The target was a bacterial phage gp36-like protein, with the sequence: MYCTIQQLEDRLTVPMLGQRIPETGAERTRVLTSYIERASSHIDSRLAVKHVTPAPASKLLEDICLTVCLWQIEADRGSYSEKMPSRVQIPYDEAMKTLTDLASGRIDLPGLVDAEGAAAGLVVRSPVALFNPDSPGMEFF

The starting design was a 65-residue minibinder: QDVTVKLNDARLLASAYRAYRLSVAGGGEPVIREAADILREVIERMDRRYGLTARQTVALAERLQ

Predicted complex (target, then binder):
Amino acid sequence: MYCTIQQLEDRLTVPMLGQRIPETGAERTRVLTSYIERASSHIDSRLAVKHVTPAPASKLLEDICLTVCLWQIEADRGSYSEKMPSRVQIPYDEAMKTLTDLASGRIDLPGLVDAEGAAAGLVVRSPVALFNPDSPGMEFF
Amino acid sequence: QDVTVKLNDARLLASAYRAYRLSVAGGGEPVIREAADILREVIERMDRRYGLTARQTVALAERLQ
Repeated sequence: MYCTIQQLEDRLTVPMLGQRIPETGAERTRVLTSYIERASSHIDSRLAVKHVTPAPASKLLEDICLTVCLWQIEADRGSYSEKMPSRVQIPYDEAMKTLTDLASGRIDLPGLVDAEGAAAGLVVRSPVALFNPDSPGMEFF
Repeated sequence: QDVTVKLNDARLLASAYRAYRLSVAGGGEPVIREAADILREVIERMDRRYGLTARQTVALAERLQ
């Protein structure tokens, strides 16, 4: 994970952002953890094209992760009829551009390792076609 | 038929699939759409690099969770 619950909590002290997360106690922890997991998996899905993941901790990836979390919260919990507010959308667009530049190698990040030299592989033996009509992947068939 | 998938390609697939599953479980439509677009690109990449169908790729992604 590229950011912490406390870092996300610190961002949610801004009332316009914090009002989206009314949960308390253990449920709040579960909700915030879920957003951080989603954001971190999104970052990894971009970086792993050319680089070894997970990437080393950095302020840059921390900021990207937190920005993605806030965008996801607003997308899930914003007003039903509202468009994404600029205060969330503009930082998200900038974070995605930065992430694309990191993933392509246009911007260096100390400790980010190219995947090209990795020799280890996973043998996929006659992959079992596990067809499950209820699977989240059904729409790709 | 055996196919050797490079470890980092397997990690890419696992990450994209996990992001998609988490978005469907609790995300709004824009989050789901973004994750689905990324996963679709990864599925196409797995086809190009390894000859895996979408069905085979999703089955592999589920094993990697």

The site combined a helical face of the target, mainly E37 to V49, with the strand from G121 to V124. The binder's N-terminal strand paired with that strand, its first two helices lay on the helical face, and its third reached the target's C-terminal tail. All structures and effects on binding were computed, not measured. Each mutant was compared with the parent, the best design so far, and replaced it only where stated.

Mutant 1 changed the binder's V to I at position 5 and N to R at 8. V5 paired with the backbone of target L122 and touched V124, while N8 hydrogen-bonded to the backbone of target A48 and H51. Introducing these mutations loosened predicted binding. No reliable complex emerged, possibly because the larger side chains crowded the site.

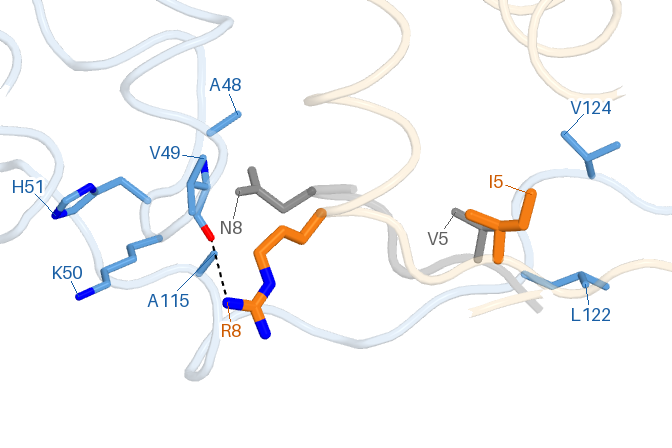
N8R and V5I near target A48, H51, L122 and V124, with old side chains gray, new ones orange and target residues blue. Here and below, any dashes link polar atoms that lie close in one sampled model; only those that persist from model to model count as bonds in the text.

Mutant 2 changed E to K at position 34, R to Y at 45 and R to K at 63. E34 touched target H42, R45 bonded to the backbone of target V49, and R63 had no stable partner. Predicted binding deteriorated, and the binder's placement became uncertain. Lysine may have been repelled by nearby target R46, but its effect was not isolated.

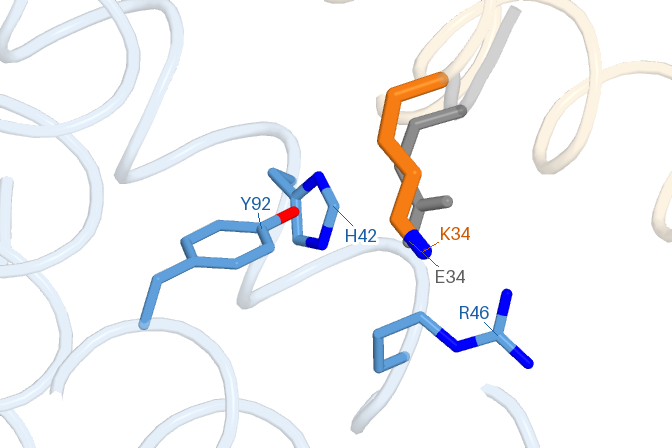
E34K beside target H42, R46 and Y92.

Mutant 3 changed only V to T at position 5, the strand residue resting on target V124. Under this mutation, computed affinity went down, with no dependable pose. Threonine resembles valine in shape, so the likely cost was a polar hydroxyl in a hydrophobic contact.

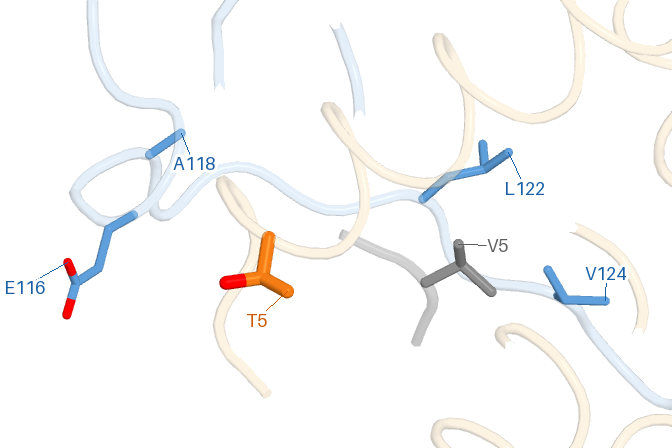
V5T, overlaid on the parent's pose, near target L122 and V124.

Mutant 4 changed L to A at position 12 and R to A at 63. L12 lay against target S45, A48 and V49, whereas R63 was free of the target. With these mutations, predicted binding stayed steady. A12 reached only target A48, and binder E34, R45 and E62 lost contacts, perhaps offset by a new salt bridge from binder E41 to target R46.

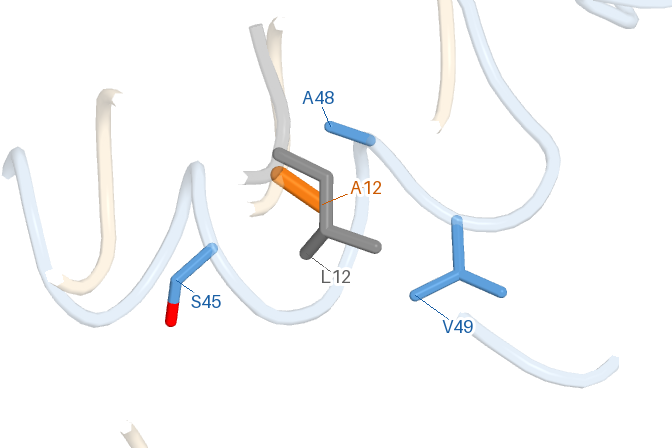
L12A beside target S45, A48 and V49.

Mutant 5 changed R to Q at position 11 and A to E at both 54 and 59. R11 grazed target V52 and T53, while A54 and A59 touched target F141 and L130, respectively. Predicted binding improved greatly, and this mutant became the parent. Q11 lay against target T53 and hydrogen-bonded to its backbone, while neither glutamate made a stable contact. The shorter, neutral amide was a plausible source of the gain, though it was not tested alone.

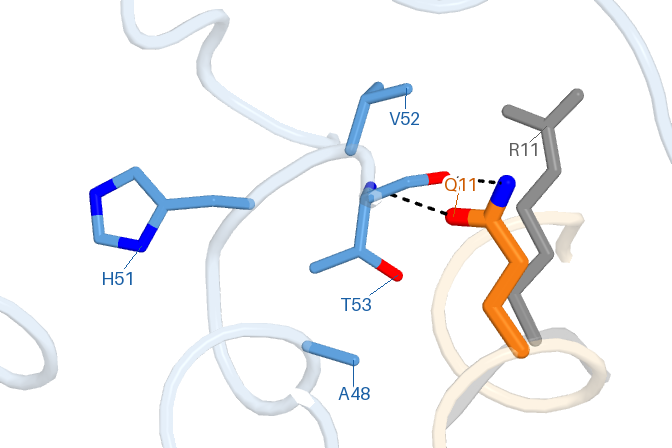
R11Q beside target A48, H51, V52 and T53.

Mutant 6 changed E to F at position 34. In the new parent, E34 touched target H42, formed a salt bridge with R46 and hydrogen-bonded to Y92. Under this mutation, computed affinity fell sharply. F34 still touched H42 but made neither polar interaction. Together with the lysine mutant, this suggested that the pocket preferred a carboxylate.

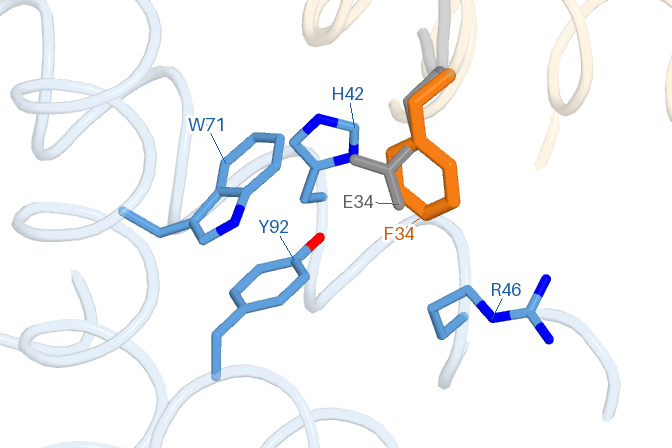
E34F among target H42, R46, W71 and Y92.

Mutant 7 changed D to I at position 2 and L to M at 7. D2 touched target V123 and formed a salt bridge with R125, and L7 made a backbone hydrogen bond to target A120. Introducing the pair gave looser predicted binding. Both replacements only brushed the target, suggesting that the paired strand had slackened at each end.

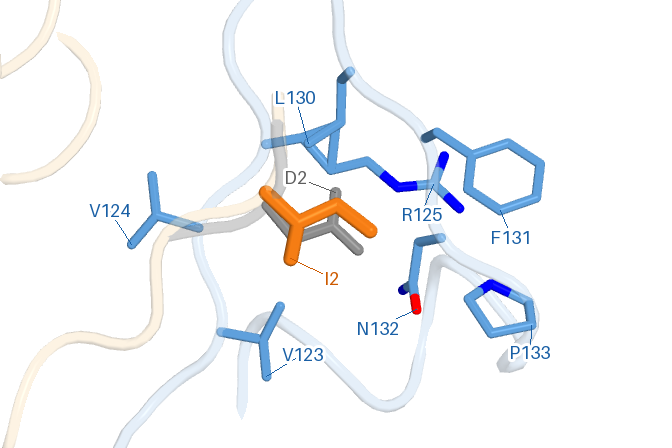
D2I near target V123, V124 and R125.

Mutant 8 changed Q to V at position 1, Q to R at 11 and G to S at 26. Q1 and Q11 bonded to the backbone of target S126 and T53, respectively, and G26 skimmed target R38 and D76. Predicted binding deteriorated markedly. All the new residues made only glancing contact. The result again pointed to glutamine at 11, although the other mutations could have contributed.

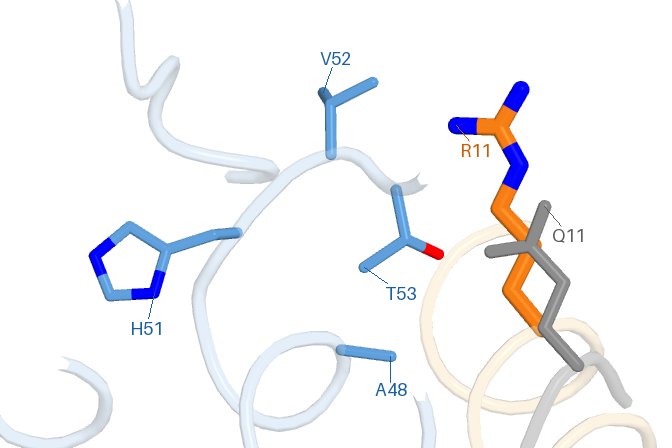
Q11R beside target A48, H51, V52 and T53.

Mutant 9 changed Q to L at position 1, V to I at 5 and N to A at 8. Q1 and V5 paired with target S126 and L122, and N8 now bonded to the backbone of target A48 and V49. Under these mutations, computed affinity dropped steeply, and no convincing complex formed. Alanine cannot make an amide's side-chain hydrogen bonds, which was one possible cause.

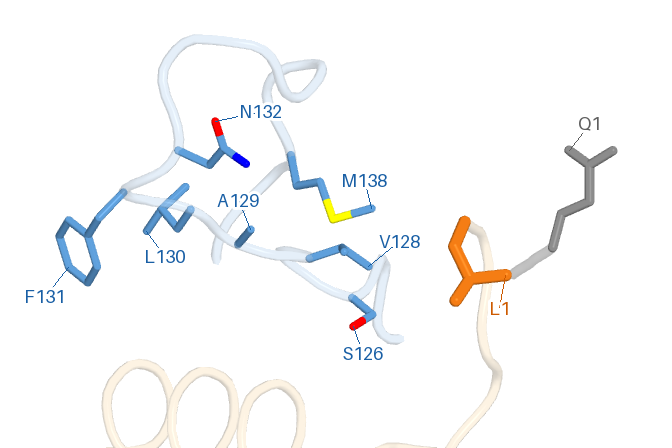
Q1L near target S126, V128, L130 and F131.

Mutant 10 changed L to I at position 52 and L to F at 64. L52 lightly touched target V124, and L64 rested on target L122. With both introduced, predicted binding was about the same. Neither replacement held a stable contact, so these positions appeared peripheral.

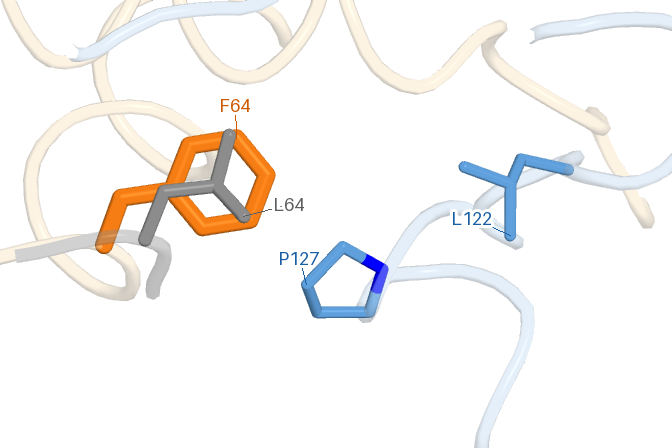
L64F near target L122 and P127.

Mutant 11 changed D to E at position 2 and N to A at 8. D2 formed the salt bridge with target R125, and N8 held the backbone of target A48 and V49. Predicted binding deteriorated severely, leaving no trustworthy pose. Because glutamate kept the charge, and every mutant lacking N8 had fared poorly, the missing amide was the likelier cause. The longer acid could not be excluded.

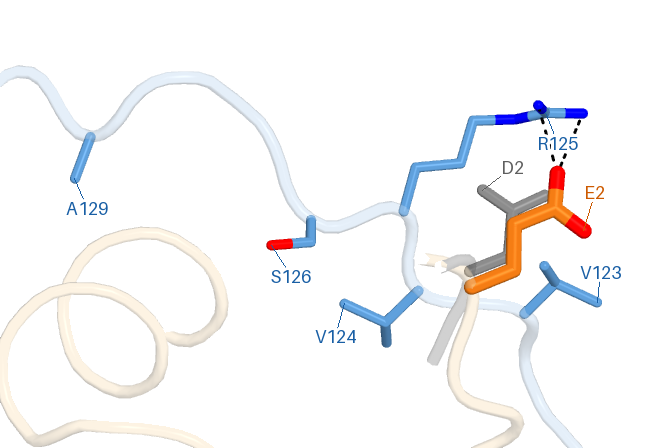
D2E near target V123, R125 and S126.

Mutant 12 changed G to S at position 28, in the loop after the binder's first helix. The backbone of G28 hydrogen-bonded to target D76. Under this mutation, computed affinity rose substantially, and the mutant became the parent. S28 bonded to the backbone of target A75 and nestled against A75 and D76. A small polar side chain probably anchored the loop where glycine offered only backbone.

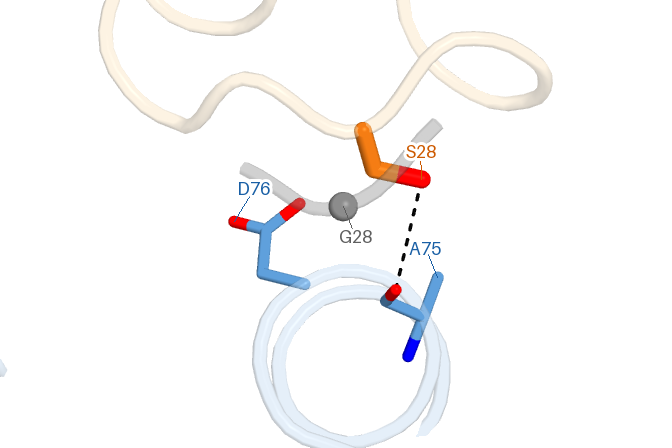
G28S beside target A75 and D76.

Mutant 13 changed L to N at position 39, E to K at 54 and R to K at 55. Only R55 had a stable partner, target F131. Introducing these mutations loosened predicted binding. K54 reached target F141, but K55 left F131 and binder Q11 lost its bond to target T53. N39 stayed off the target and may have disturbed the binder's own packing.

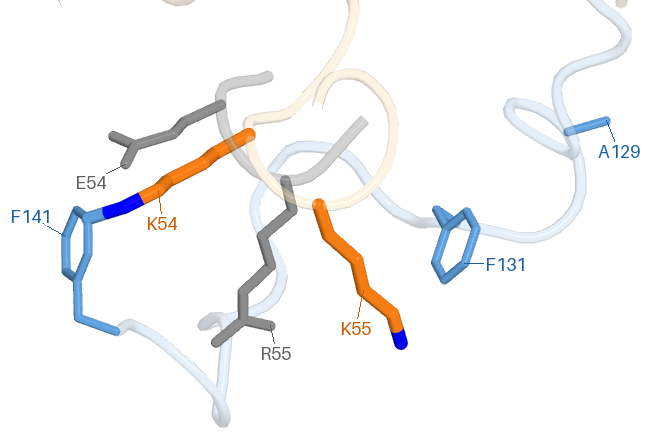
R55K and E54K near target A129, F131 and F141.

Mutant 14 changed S to Q at position 15, R to I at 40 and L to T at 64. S15 sat against target S41, D44 and S45, R40 had no stable partner, and L64 grazed target L122. Predicted binding deteriorated greatly, and the pose was unresolved. Glutamine may have been too large for the close helix contact at 15, though this was not isolated.

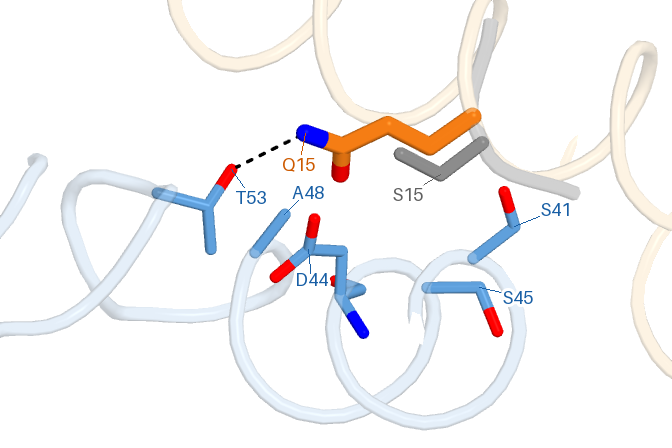
S15Q beside target S41, D44, S45 and A48.

Mutant 15 changed A to F at position 19 and returned E to A at 59. A19 touched target S41, and E59 by then touched target P127. Under these mutations, computed affinity went up, making this the parent. F19 spread across target R38, S41 and H42, whereas A59 made no stable contact. Binder L22 and E34 gained hydrogen bonds to target R38 and H42, respectively, although the bond from binder Q11 lapsed in this model. The ring probably filled space that alanine had left open.

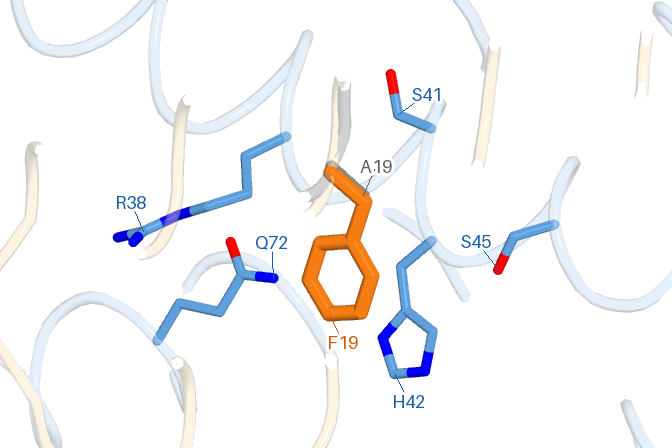
A19F beside target R38, S41 and H42.

Mutant 16 changed A to G at position 10, which only brushed target L122. With this mutation, predicted binding stayed steady. G10 made the same faint contact, suggesting that the methyl group added little.

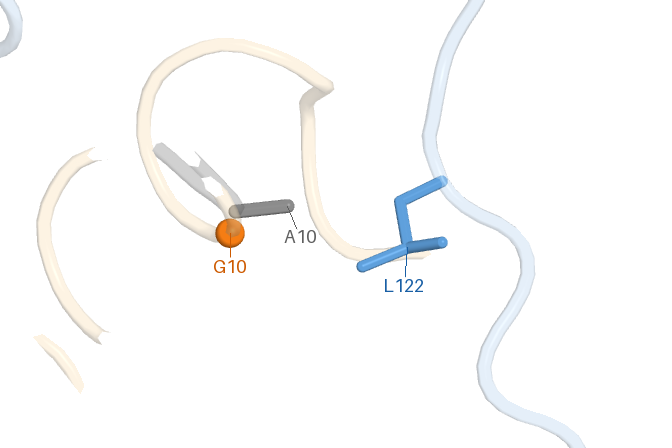
A10G near target L122.

Mutant 17 changed T to P at position 4, Q to E at 11 and F to I at 19. T4 touched target G121, Q11 was again modelled bonding to target T53, and F19 covered target R38, S41 and H42. Predicted binding deteriorated sharply, with no credible complex. Proline could have distorted the strand, glutamate lacked the amide's hydrogen-bond donor, and isoleucine lacked the broad ring. These effects could not be separated.

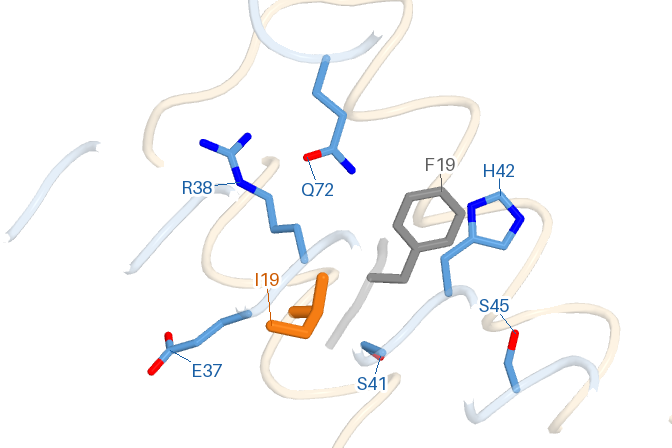
F19I near target R38, S41 and H42.

Mutant 18 changed S to D at position 28, where serine bonded to the backbone of target A75 and touched D76. Under this mutation, computed affinity went down. D28 still touched A75 but lost the hydrogen bond, and new contacts with the target's tail did not compensate. Aspartate probably suffered from lacking a hydroxyl donor and from repulsion by target D76.

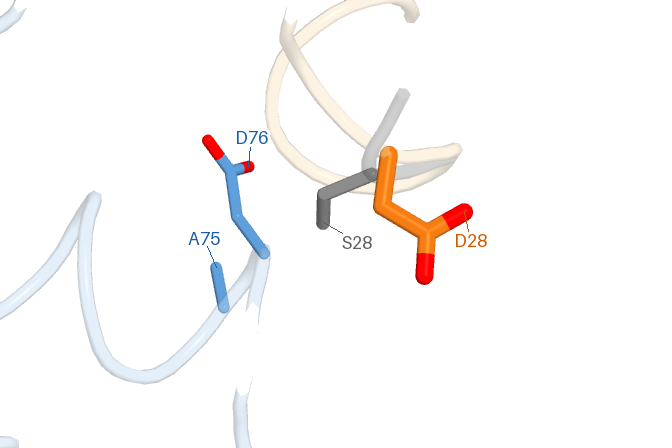
S28D beside target A75 and D76.

Mutant 19 changed Q to R at position 1, R to L at 18 and L to T at 22. Q1 by then only skimmed the target, R18 formed a salt bridge with target E37, and L22 lay on target E37 and R38. Introducing all three left predicted binding about level. L18 still touched target E37 and S41, and T22 touched R38. The salt bridge seemed dispensable, though new contacts from binder F19 and Y20 may have masked its loss.

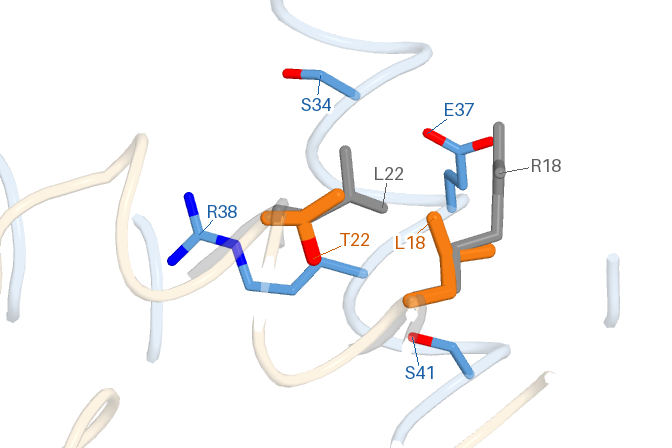
L22T and R18L near target S34, E37, R38 and S41.

The best design overall was mutant 15, with a confidently modelled interface and far better predicted binding than the start. It retained R to Q at position 11, A to F at 19, G to S at 28 and A to E at 54.

Its sequence was: QDVTVKLNDAQLLASAYRFYRLSVAGGSEPVIREAADILREVIERMDRRYGLTERQTVALAERLQ

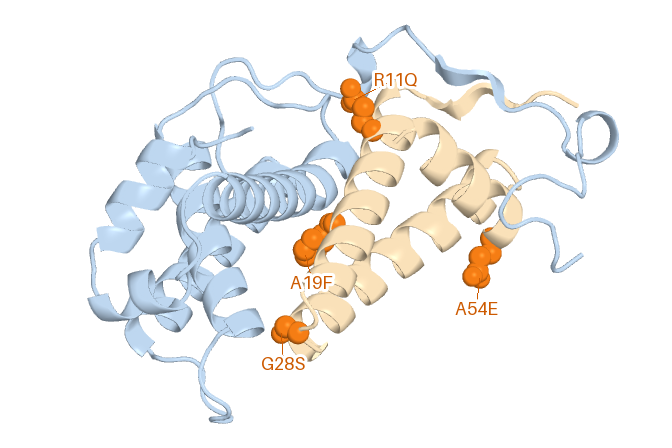
The final complex, with the target pale blue, the binder pale orange and side chains differing from the start as orange spheres.

The predictions favored a binder whose N-terminal strand paired with target A120 to V124, with hydrophobic valine at position 5. Single mutations also supported an acid at binder position 34, facing target H42, R46 and Y92, and a small hydrogen-bond donor at 28, facing target A75. Combined mutations suggested, less directly, aspartate at 2 near target R125, and neutral amides at 8 and 11 for the backbone of target A48, V49 and T53. They also pointed to a small residue at 15 and an aromatic ring at 19, over target R38, S41 and H42. Binder positions 10, 12, 18, 22, 52 and 63 appeared more tolerant. The predictions disfavored a polar side chain at 5, an aromatic or basic one at 34, negative charge beside target D76, and loss of the amides at 8 and 11.